Student: The site on this target, a carboxypeptidase regulatory-like domain-containing protein from Alphaproteobacteria, mixes greasy side chains with charged ones and exposed backbone. How can a nanobody cover the greasy parts while satisfying polar groups that would otherwise face water?

The target sequence is: MSKADPAVRRQIEALIAVEIAAYPVGDRAGRMTVEAFKANLREPRPVTVNFSGGITQKCWSVTRGDGCYRVIYLPSAGYFSLCVESDFGPLDIGVHGDAIGCYASV

The starting nanobody is: QVQLVESGGGLVQPGGSLRLSCAASGFSVGKHGMIWVRQAPGKGPEWIAHIDKDGKYYRDDSTKGRFTISRDNAKNTLYLQMTSLKPEDTALYYCARARKYGDTQDYRGPGTQVTVSS

Modelled complex:
């Protein structure tokens, strides 16, 4: 187990808090998006994700995993990505950026 | 019983084309997220293309548009059209249905081998 896991989790939580605080909620669509994202937000937890080129990396899941998709944080890149759930594990599908943007893209 | 069976693989020269098929039974391909995944020797699985239940396409940019996912709902079949094939595309290609958390059943086929060699 990595000794850095609690620090990474706190970093992810801080990034998400900043993102939520800055998200535009001046209209109903923005408010509904933030509220839906918050409802799906979960404590960051380690997960191994499959990436392009047959590469796997340890990432952090930040949303509930009981649907077809999952938002993860990729520490090596410093951004969030959208994954599809599969029998092979989570597969990164090339949608990345901030967490709410990834969540809202599906 | 959900089943997925891939076909259309084989040996092809660089620059060639192949069309992979995935015959599905036990569910409708038009009502589920579907995925093409490949795995080369010594590497982990790599997604190639995904079509969601609403028909929106997602493709891995590393293939530079050479691979196209499609489906024929009447035949309950998923396709992968591959063009301009390169030796690095050599892999076992799998068709999969997007798996939800808590699923206990495999939703992929046995794969079809694509070998690109001069």
């Amino acid at each position: 187990m990595s000794k850095a896991d609690p620090a990474v989790r706190r970093q992810i939580e801080a990034l998400i808090a900043v993102e939520i605080a800055a998200y535009p909620v001046g209209d109903r669509a923005g408010r509904m998006t933030v509220e839906a994202f918050k409802a799906n937000l979960r404590e960051p937890r380690p997960v191994t994700v499959n990436f392009s080129g047959g590469i796997t990396q340890k990432c952090w899941s930040v949303t509930r995993g009981d649907g077809c998709y999952r938002v993860i944080y990729l520490p090596s890149a410093g951004y969030f990505s959208l994954c599809v759930e599969s029998d092979f594990g989570p597969l990164d599908i090339g949608v990345h950026g901030d967490a709410i943007g990834c969540y809202a893209s599906v | 019983q959900v089943q997925l069976v891939e076909s259309g693989g084989g040996l092809v020269q660089p620059g060639g084309s192949l069309r992979l098929s995935c015959a599905a039974s036990g569910f409708s391909v038009g009502k589920h997220g579907m995925i093409w995944v490949r795995q080369a020797p010594g590497k982990g699985p790599e997604w190639i293309a995904h079509i969601d239940k609403d028909g929106k396409y997602y493709r891995d940019d590393s293939t530079k548009g050479r691979f196209t996912i499609s489906r024929d709902n009447a035949k309950n079949t998923l396709y992968l059209q591959m063009t301009s094939l390169k030796p690095e595309d050599t892999a076992l290609y799998y068709c999969a249905r997007a798996r939800k958390y808590g699923d206990t059943q495999d939703y992929r086929g046995p794969g079809t081998q694509v070998t690109v060699s001069s």

Tutor: It depends on which side chain sits where. Every structure and binding outcome here comes from computation, and nothing is measured. Numbering is sequential along each chain, not by an antibody scheme. At the start, the binder's framework residues Val37, Pro45 and Tyr94 gather around the target's Phe88, while its CDR3 loop runs past the target's Asp66, Glu85 and Asp87.

Student: The first round gives the binder's CDR3 tyrosine in place of Arg99 and phenylalanine in place of Tyr101. What happens?

Tutor: Predicted binding is much weaker, so the start remains the running best. Arg99 makes a backbone-to-backbone hydrogen bond with the target's Glu85, and Tyr101 rests on the target's Asp66. The variant has no reliable modelled position on the target, and neither mutation can be blamed alone.

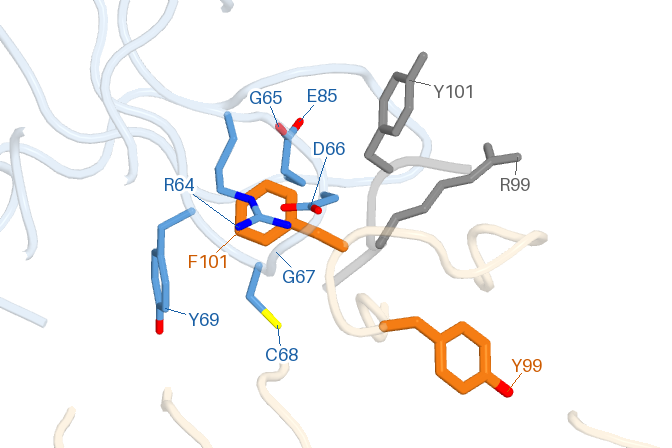
Tyrosine in place of Arg99 and phenylalanine in place of Tyr101, overlaid on the earlier pose near target Asp66, Cys68 and Glu85, with old side chains gray, new ones orange and target residues blue. Here and below, any dashes link polar atoms that lie close in one sampled model; the text goes by what most predictions agree on, which may be fewer bonds.

Student: What about phenylalanine in place of Tyr101 together with glycine in place of Asp52, in CDR2?

Tutor: That pair is expected to reduce affinity and is dropped. Asp52 only grazes the target's Tyr69, and the variant gives no dependable complex to inspect. Glycine might loosen CDR2, or the tyrosine hydroxyl might matter, but this round cannot separate the two.

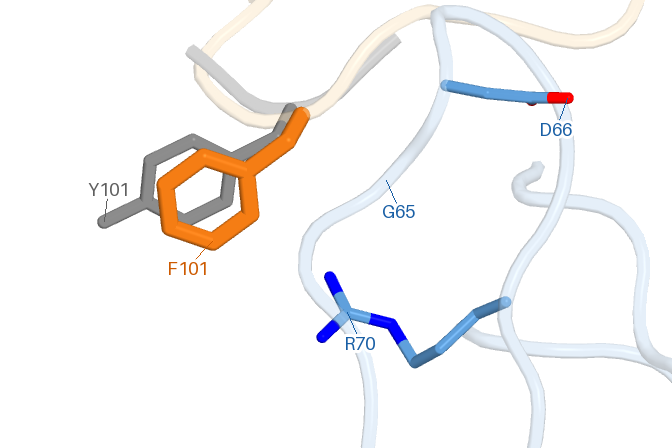
Phenylalanine in place of Tyr101, with target Gly65, Asp66 and Arg70.

Student: And tryptophan in place of Ala98, in CDR3?

Tutor: It is predicted to diminish binding sharply, so alanine stays. Ala98 lightly touches the target's Val84 and Glu85. With tryptophan, no convincing pose emerges, which suggests that its rigid double ring is too big for the space.

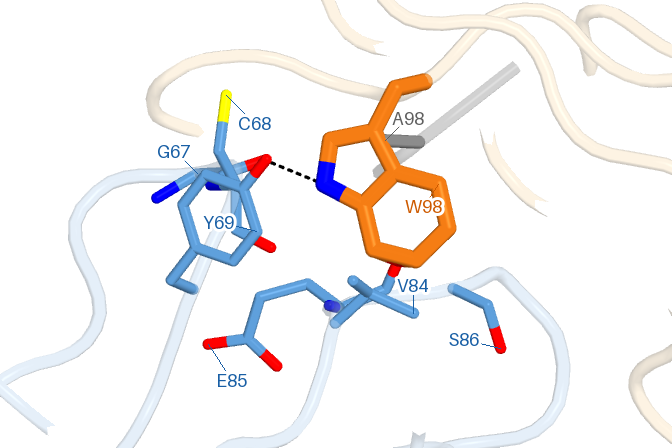
Tryptophan in place of Ala98, near target Cys68, Tyr69, Val84 and Glu85.

Student: How does asparagine in place of Ile35 fare alongside histidine in place of Arg99?

Tutor: Predicted binding is weaker, and the start holds. Ile35, in CDR1, lies against the target's hydrophobic Val84 and Leu91, while Arg99 lies along its Glu85 and Ser86. The new contacts are uncertain. A polar amide on a greasy patch could be costly, as could a shorter, mostly neutral residue beside an acid.

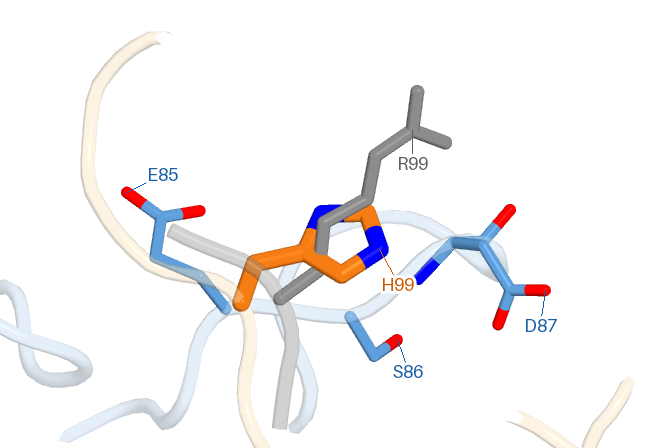
Histidine in place of Arg99, with target Glu85, Ser86 and Asp87.

Student: What does lysine in place of Arg99 do?

Tutor: It is expected to enhance affinity, and this variant becomes the running best. Lysine keeps the backbone bond to the target's Glu85 and adds a salt bridge to its Asp87, which gives up its bridge to the binder's Arg108. The binder's Ala96 and Ala98 also gain contact with the target's Phe88 and Cys68, respectively. Since the charge is unchanged, the benefit probably comes from where it is placed.

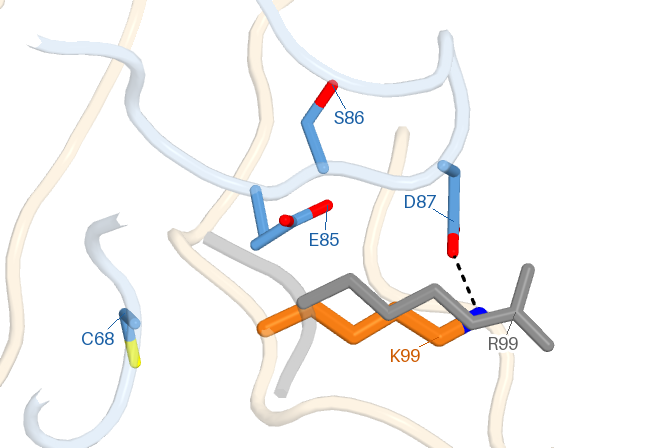
Lysine in place of Arg99, with target Cys68, Glu85, Ser86 and Asp87.

Student: On that design, what comes of tryptophan in place of Ile35?

Tutor: Predicted binding is far weaker, and isoleucine is retained. It fits against the target's Val84 and Leu91, whereas the tryptophan variant cannot be placed with confidence. Both side chains are hydrophobic, so bulk is the likely problem.

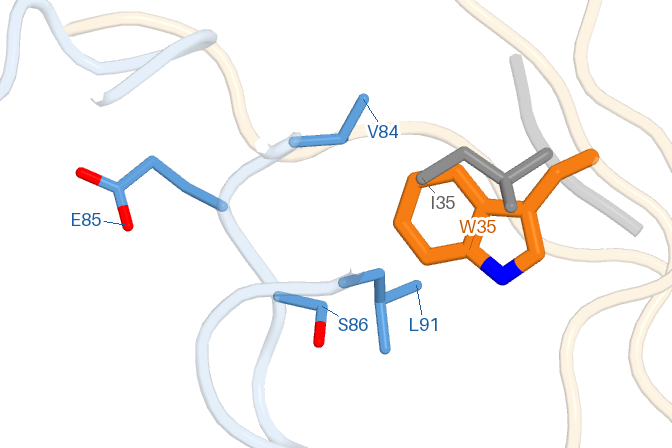
Tryptophan in place of Ile35, near target Val84 and Leu91.

Student: And phenylalanine in place of Lys99?

Tutor: That is expected to reduce affinity greatly, so lysine stays. A phenyl ring cannot reproduce the salt bridge with the target's Asp87, and no trustworthy pose remains. This acidic stretch seems to suit a long, positive side chain.

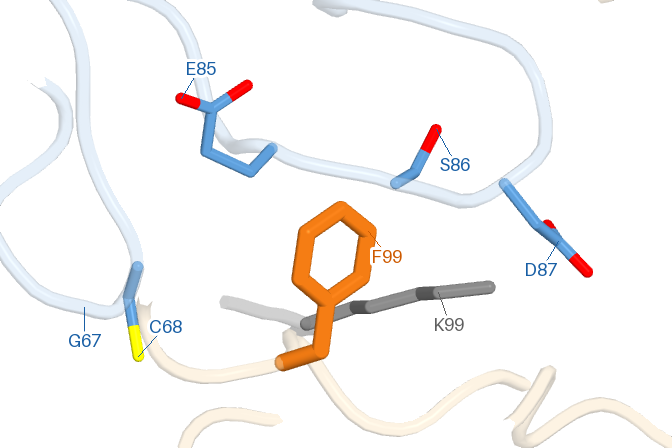
Phenylalanine in place of Lys99, near target Cys68, Glu85 and Asp87.

Student: Further along CDR3, what about lysine in place of Asp106?

Tutor: This mutation is predicted to boost binding and joins the running best. Asp106 holds a negative charge close to the target's Asp87. Lysine only brushes that residue, so relief of repulsion is a likelier explanation than a new bond. The binder's Lys100 and Tyr101 also gain contact with the target's Asp66 and Gly65, respectively.

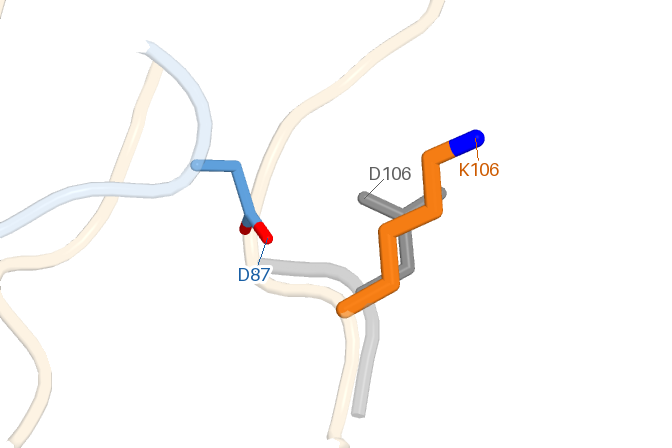
Lysine in place of Asp106, beside target Asp87.

Student: What happens next door, with glycine in place of Gln105?

Tutor: Predicted binding is about the same, and the mutation is not carried forward. Either residue scarcely reaches the target's Asp87, so this side chain appears to contribute little. The contact between binder Lys100 and target Asp66 disappears without an evident cost.

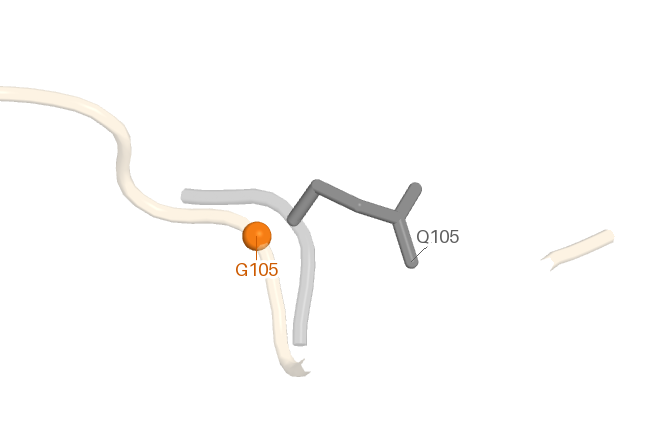
Glycine in place of Gln105, with no target residue near enough to draw.

Student: How about tyrosine in place of Arg97, at the base of CDR3?

Tutor: It is predicted to diminish binding severely and is set aside. Arg97 only skims the target's Glu85 and Ser86, yet the variant has no dependable pose. Direct contacts do not explain so large a loss.

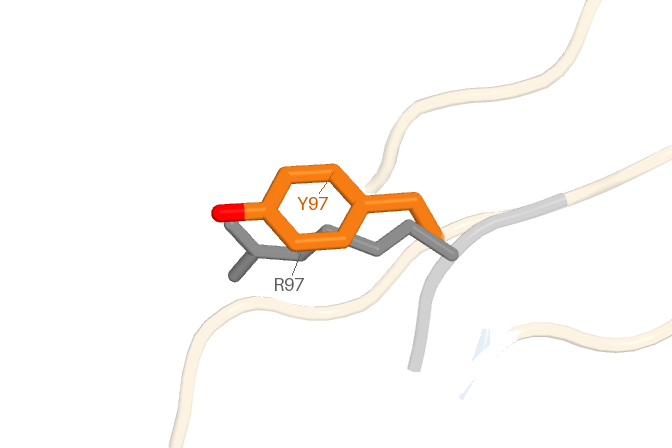
Tyrosine in place of Arg97, overlaid on the earlier pose, with no target residue in drawing range.

Student: And histidine in place of Arg97?

Tutor: Predicted binding is weaker, so arginine stays. Histidine makes no consistent contact with the target, and binder Lys100 leaves target Asp66. Taken together, the two replacements suggest that arginine helps shape the loop or supplies useful charge.

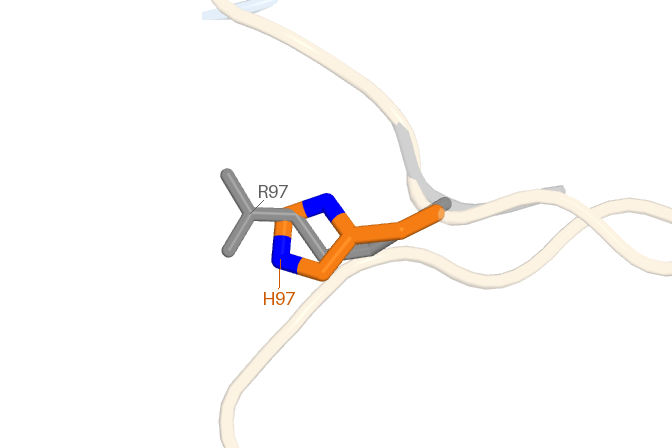
Histidine in place of Arg97, with no target residue close enough to show.

Student: What does threonine in place of Lys100 do?

Tutor: It is expected to reduce affinity and is not kept. Lysine rests on the target's Asp66, while threonine just grazes its Gly67 and Cys68. Contacts shift along CDR3, with binder Ala96 and Ala98 losing target Phe88 and Cys68 as others form, so the cost may lie in how the whole loop sits.

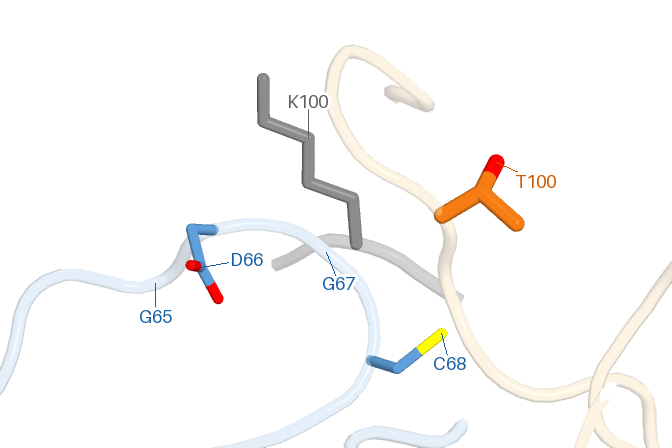
Threonine in place of Lys100, with target Gly65, Asp66, Gly67 and Cys68.

Student: This round pairs leucine in place of Ala98 with aspartate in place of Lys100. What is the outcome?

Tutor: Predicted binding is stronger, and both enter the running best. Leucine keeps alanine's contact with the target's Cys68 and also reaches its Val84, plausibly filling a space too tight for tryptophan. Aspartate gives up the target's Asp66 and hardly meets its Gly67. Elsewhere, binder Ile35 leaves target Val84 and Leu91, which binder His50 and Pro45 pick up. This round alone cannot divide the credit.

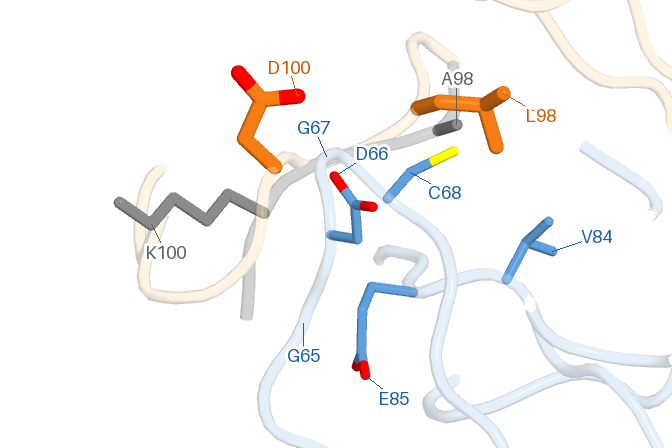
Leucine in place of Ala98 and aspartate in place of Lys100, near target Asp66, Gly67, Cys68 and Val84.

Student: What if Asp100 stays, with alanine in place of Leu98?

Tutor: That is expected to reduce affinity steeply, so leucine remains. Alanine still touches the target's Cys68 but loses its Val84, and the return of binder Ile35 to that patch does not compensate. This isolates leucine's contribution, which probably comes from its longer hydrophobic reach.

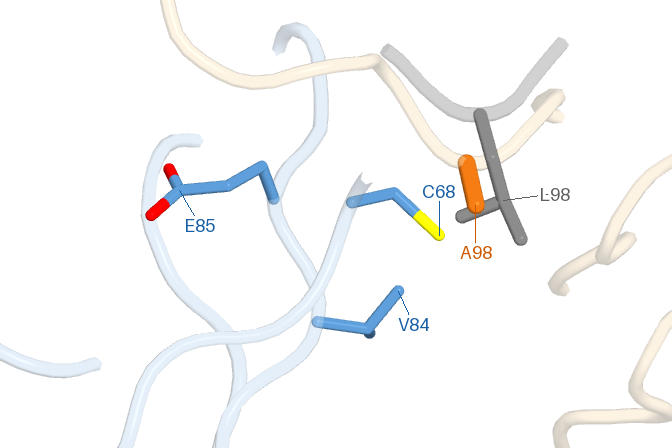
Alanine in place of Leu98, with target Cys68, Val84 and Glu85.

Student: How does phenylalanine in place of Tyr101 fare with histidine in place of Lys106?

Tutor: Predicted binding is much weaker, and neither is kept. In the running best, Tyr101 leans on the target's Arg64, but phenylalanine finds no steady partner. Lys106 meets the target's Asp87, and histidine spreads onto its Glu85 and Ser86 as well, so touching more need not help. The lost hydroxyl, the lost charge or both could be responsible.

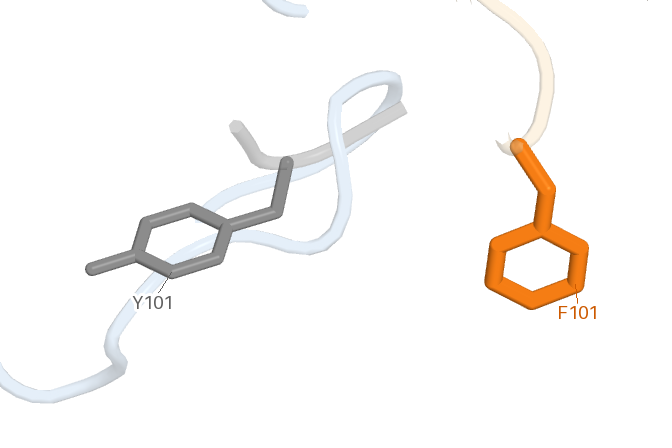
Phenylalanine in place of Tyr101, with the earlier binder overlaid on the new pose and no target residue near enough to draw.

Student: What if Leu98 stays, with lysine in place of Asp100?

Tutor: It is predicted to diminish binding greatly, so aspartate matters too and is retained. Lysine makes fuller contact with the target's Gly67, while binder Lys43 and Pro45 lose target Gly54 and Leu91. The local contacts do not explain why aspartate is preferred here when threonine falls short of lysine alongside Ala98. An effect on loop shape is possible.

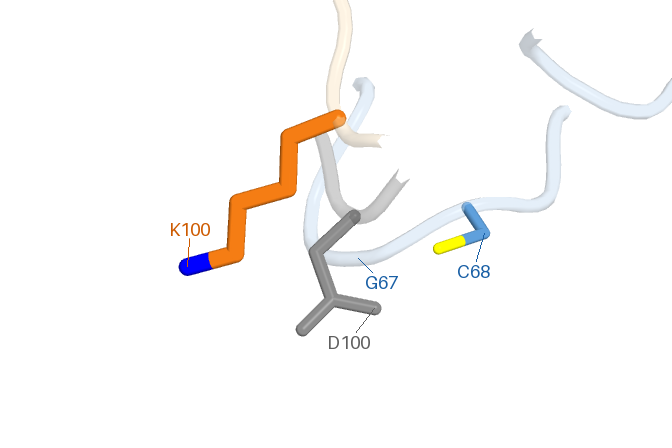
Lysine in place of Asp100, beside target Gly67 and Cys68.

Student: What about leucine in place of Tyr101 plus glycine in place of Tyr107?

Tutor: Expected affinity is essentially unchanged, and the running best stands. Position 101 trades contact with the target's Arg64 for a backbone hydrogen bond with its Gly67. Position 107 keeps its hydrogen bond to the target's Asp87, since that bond uses the binder's backbone and needs no ring. Gains and losses may cancel.

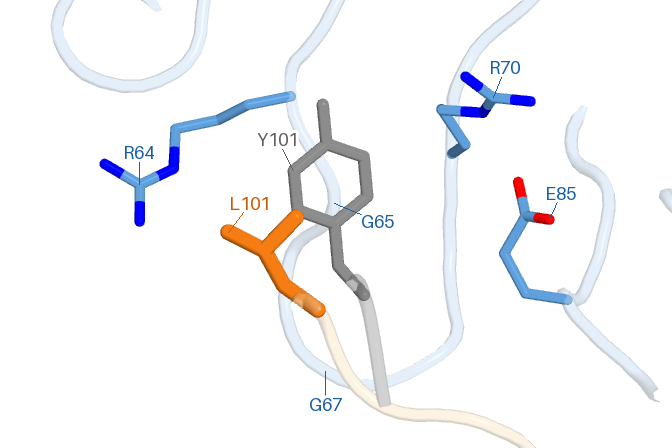
Leucine in place of Tyr101, near target Arg64, Gly65, Gly67 and Arg70.

Student: And asparagine in place of Lys99?

Tutor: Predicted binding is far weaker, so lysine stays. It lies along the target's Glu85 and Ser86 and bonds to the Glu85 backbone. Asparagine loses all of this and merely brushes the target's Cys68. Even a backbone bond can apparently depend on a long, positive side chain holding the segment in place.

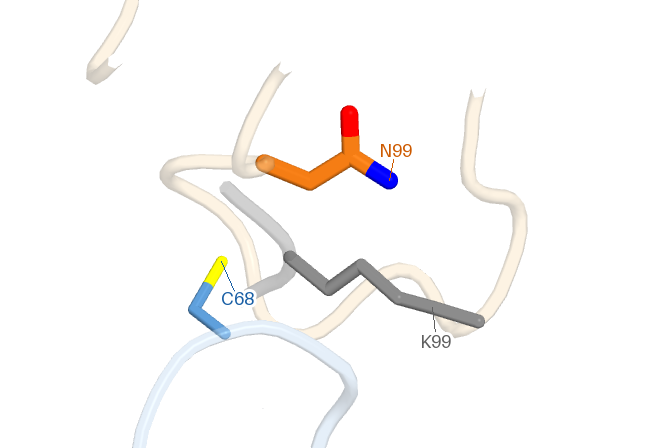
Asparagine in place of Lys99 beside target Cys68, with the earlier binder overlaid on the new pose.

Student: What does isoleucine in place of Tyr101 do?

Tutor: It is expected to reduce affinity and is left out. The contact moves from the target's Arg64 to its Asp66, a poor partner for a hydrocarbon. Leucine is tolerated here, at least alongside Gly107, so isoleucine's branching near the backbone may matter more than the missing ring.

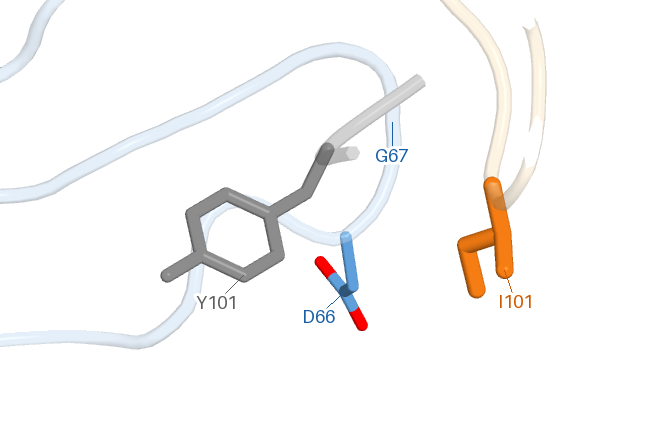
Isoleucine in place of Tyr101 near target Asp66 and Gly67, with the earlier binder overlaid on the new pose.

Student: Which design comes out best overall?

Tutor: The one with leucine in place of Ala98, lysine in place of Arg99, aspartate in place of Lys100 and lysine in place of Asp106. Its predicted binding is much stronger than the start's, and its interface is modelled with confidence.

Its sequence is: QVQLVESGGGLVQPGGSLRLSCAASGFSVGKHGMIWVRQAPGKGPEWIAHIDKDGKYYRDDSTKGRFTISRDNAKNTLYLQMTSLKPEDTALYYCARLKDYGDTQKYRGPGTQVTVSS

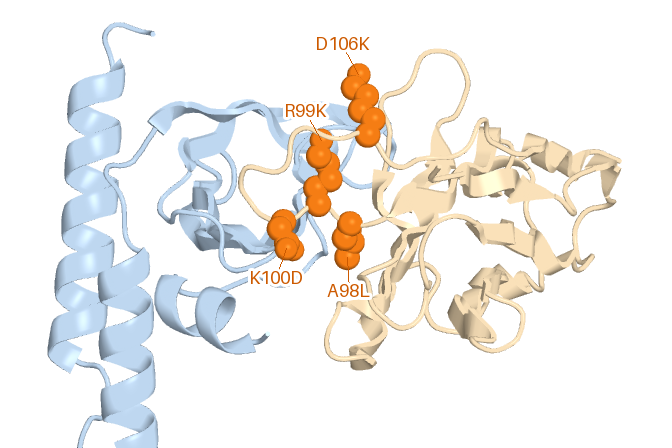
The whole final complex, with the target pale blue, the binder pale orange and the side chains that differ from the start as orange spheres.

Student: So what does this target want from a binder?

Tutor: In the modelled complex, the binder's Val37, Pro45, Trp47 and Tyr94 cover the target's hydrophobic Phe88, Leu91 and Ile93. Binder Gly44, Glu46 and His50 add hydrogen bonds to target Gly54, Gly53 and Tyr69, though no round varies any of these positions.

In CDR3, the predictions favor a medium-sized hydrophobic residue at 98, against the target's Cys68 and Val84, and lysines at 99 and 106, along its acidic stretch from Glu85 to Asp87. They also favor keeping Arg97 and pairing Asp100 with Leu98, although Arg97 and Asp100 hardly touch the target. Tyrosine suits position 101, while the side chains at 105 and perhaps 107 matter less. The predictions argue against tryptophan at 35 or 98, aromatic or short neutral residues at 99, and a negative charge at 106 facing the target's Asp87.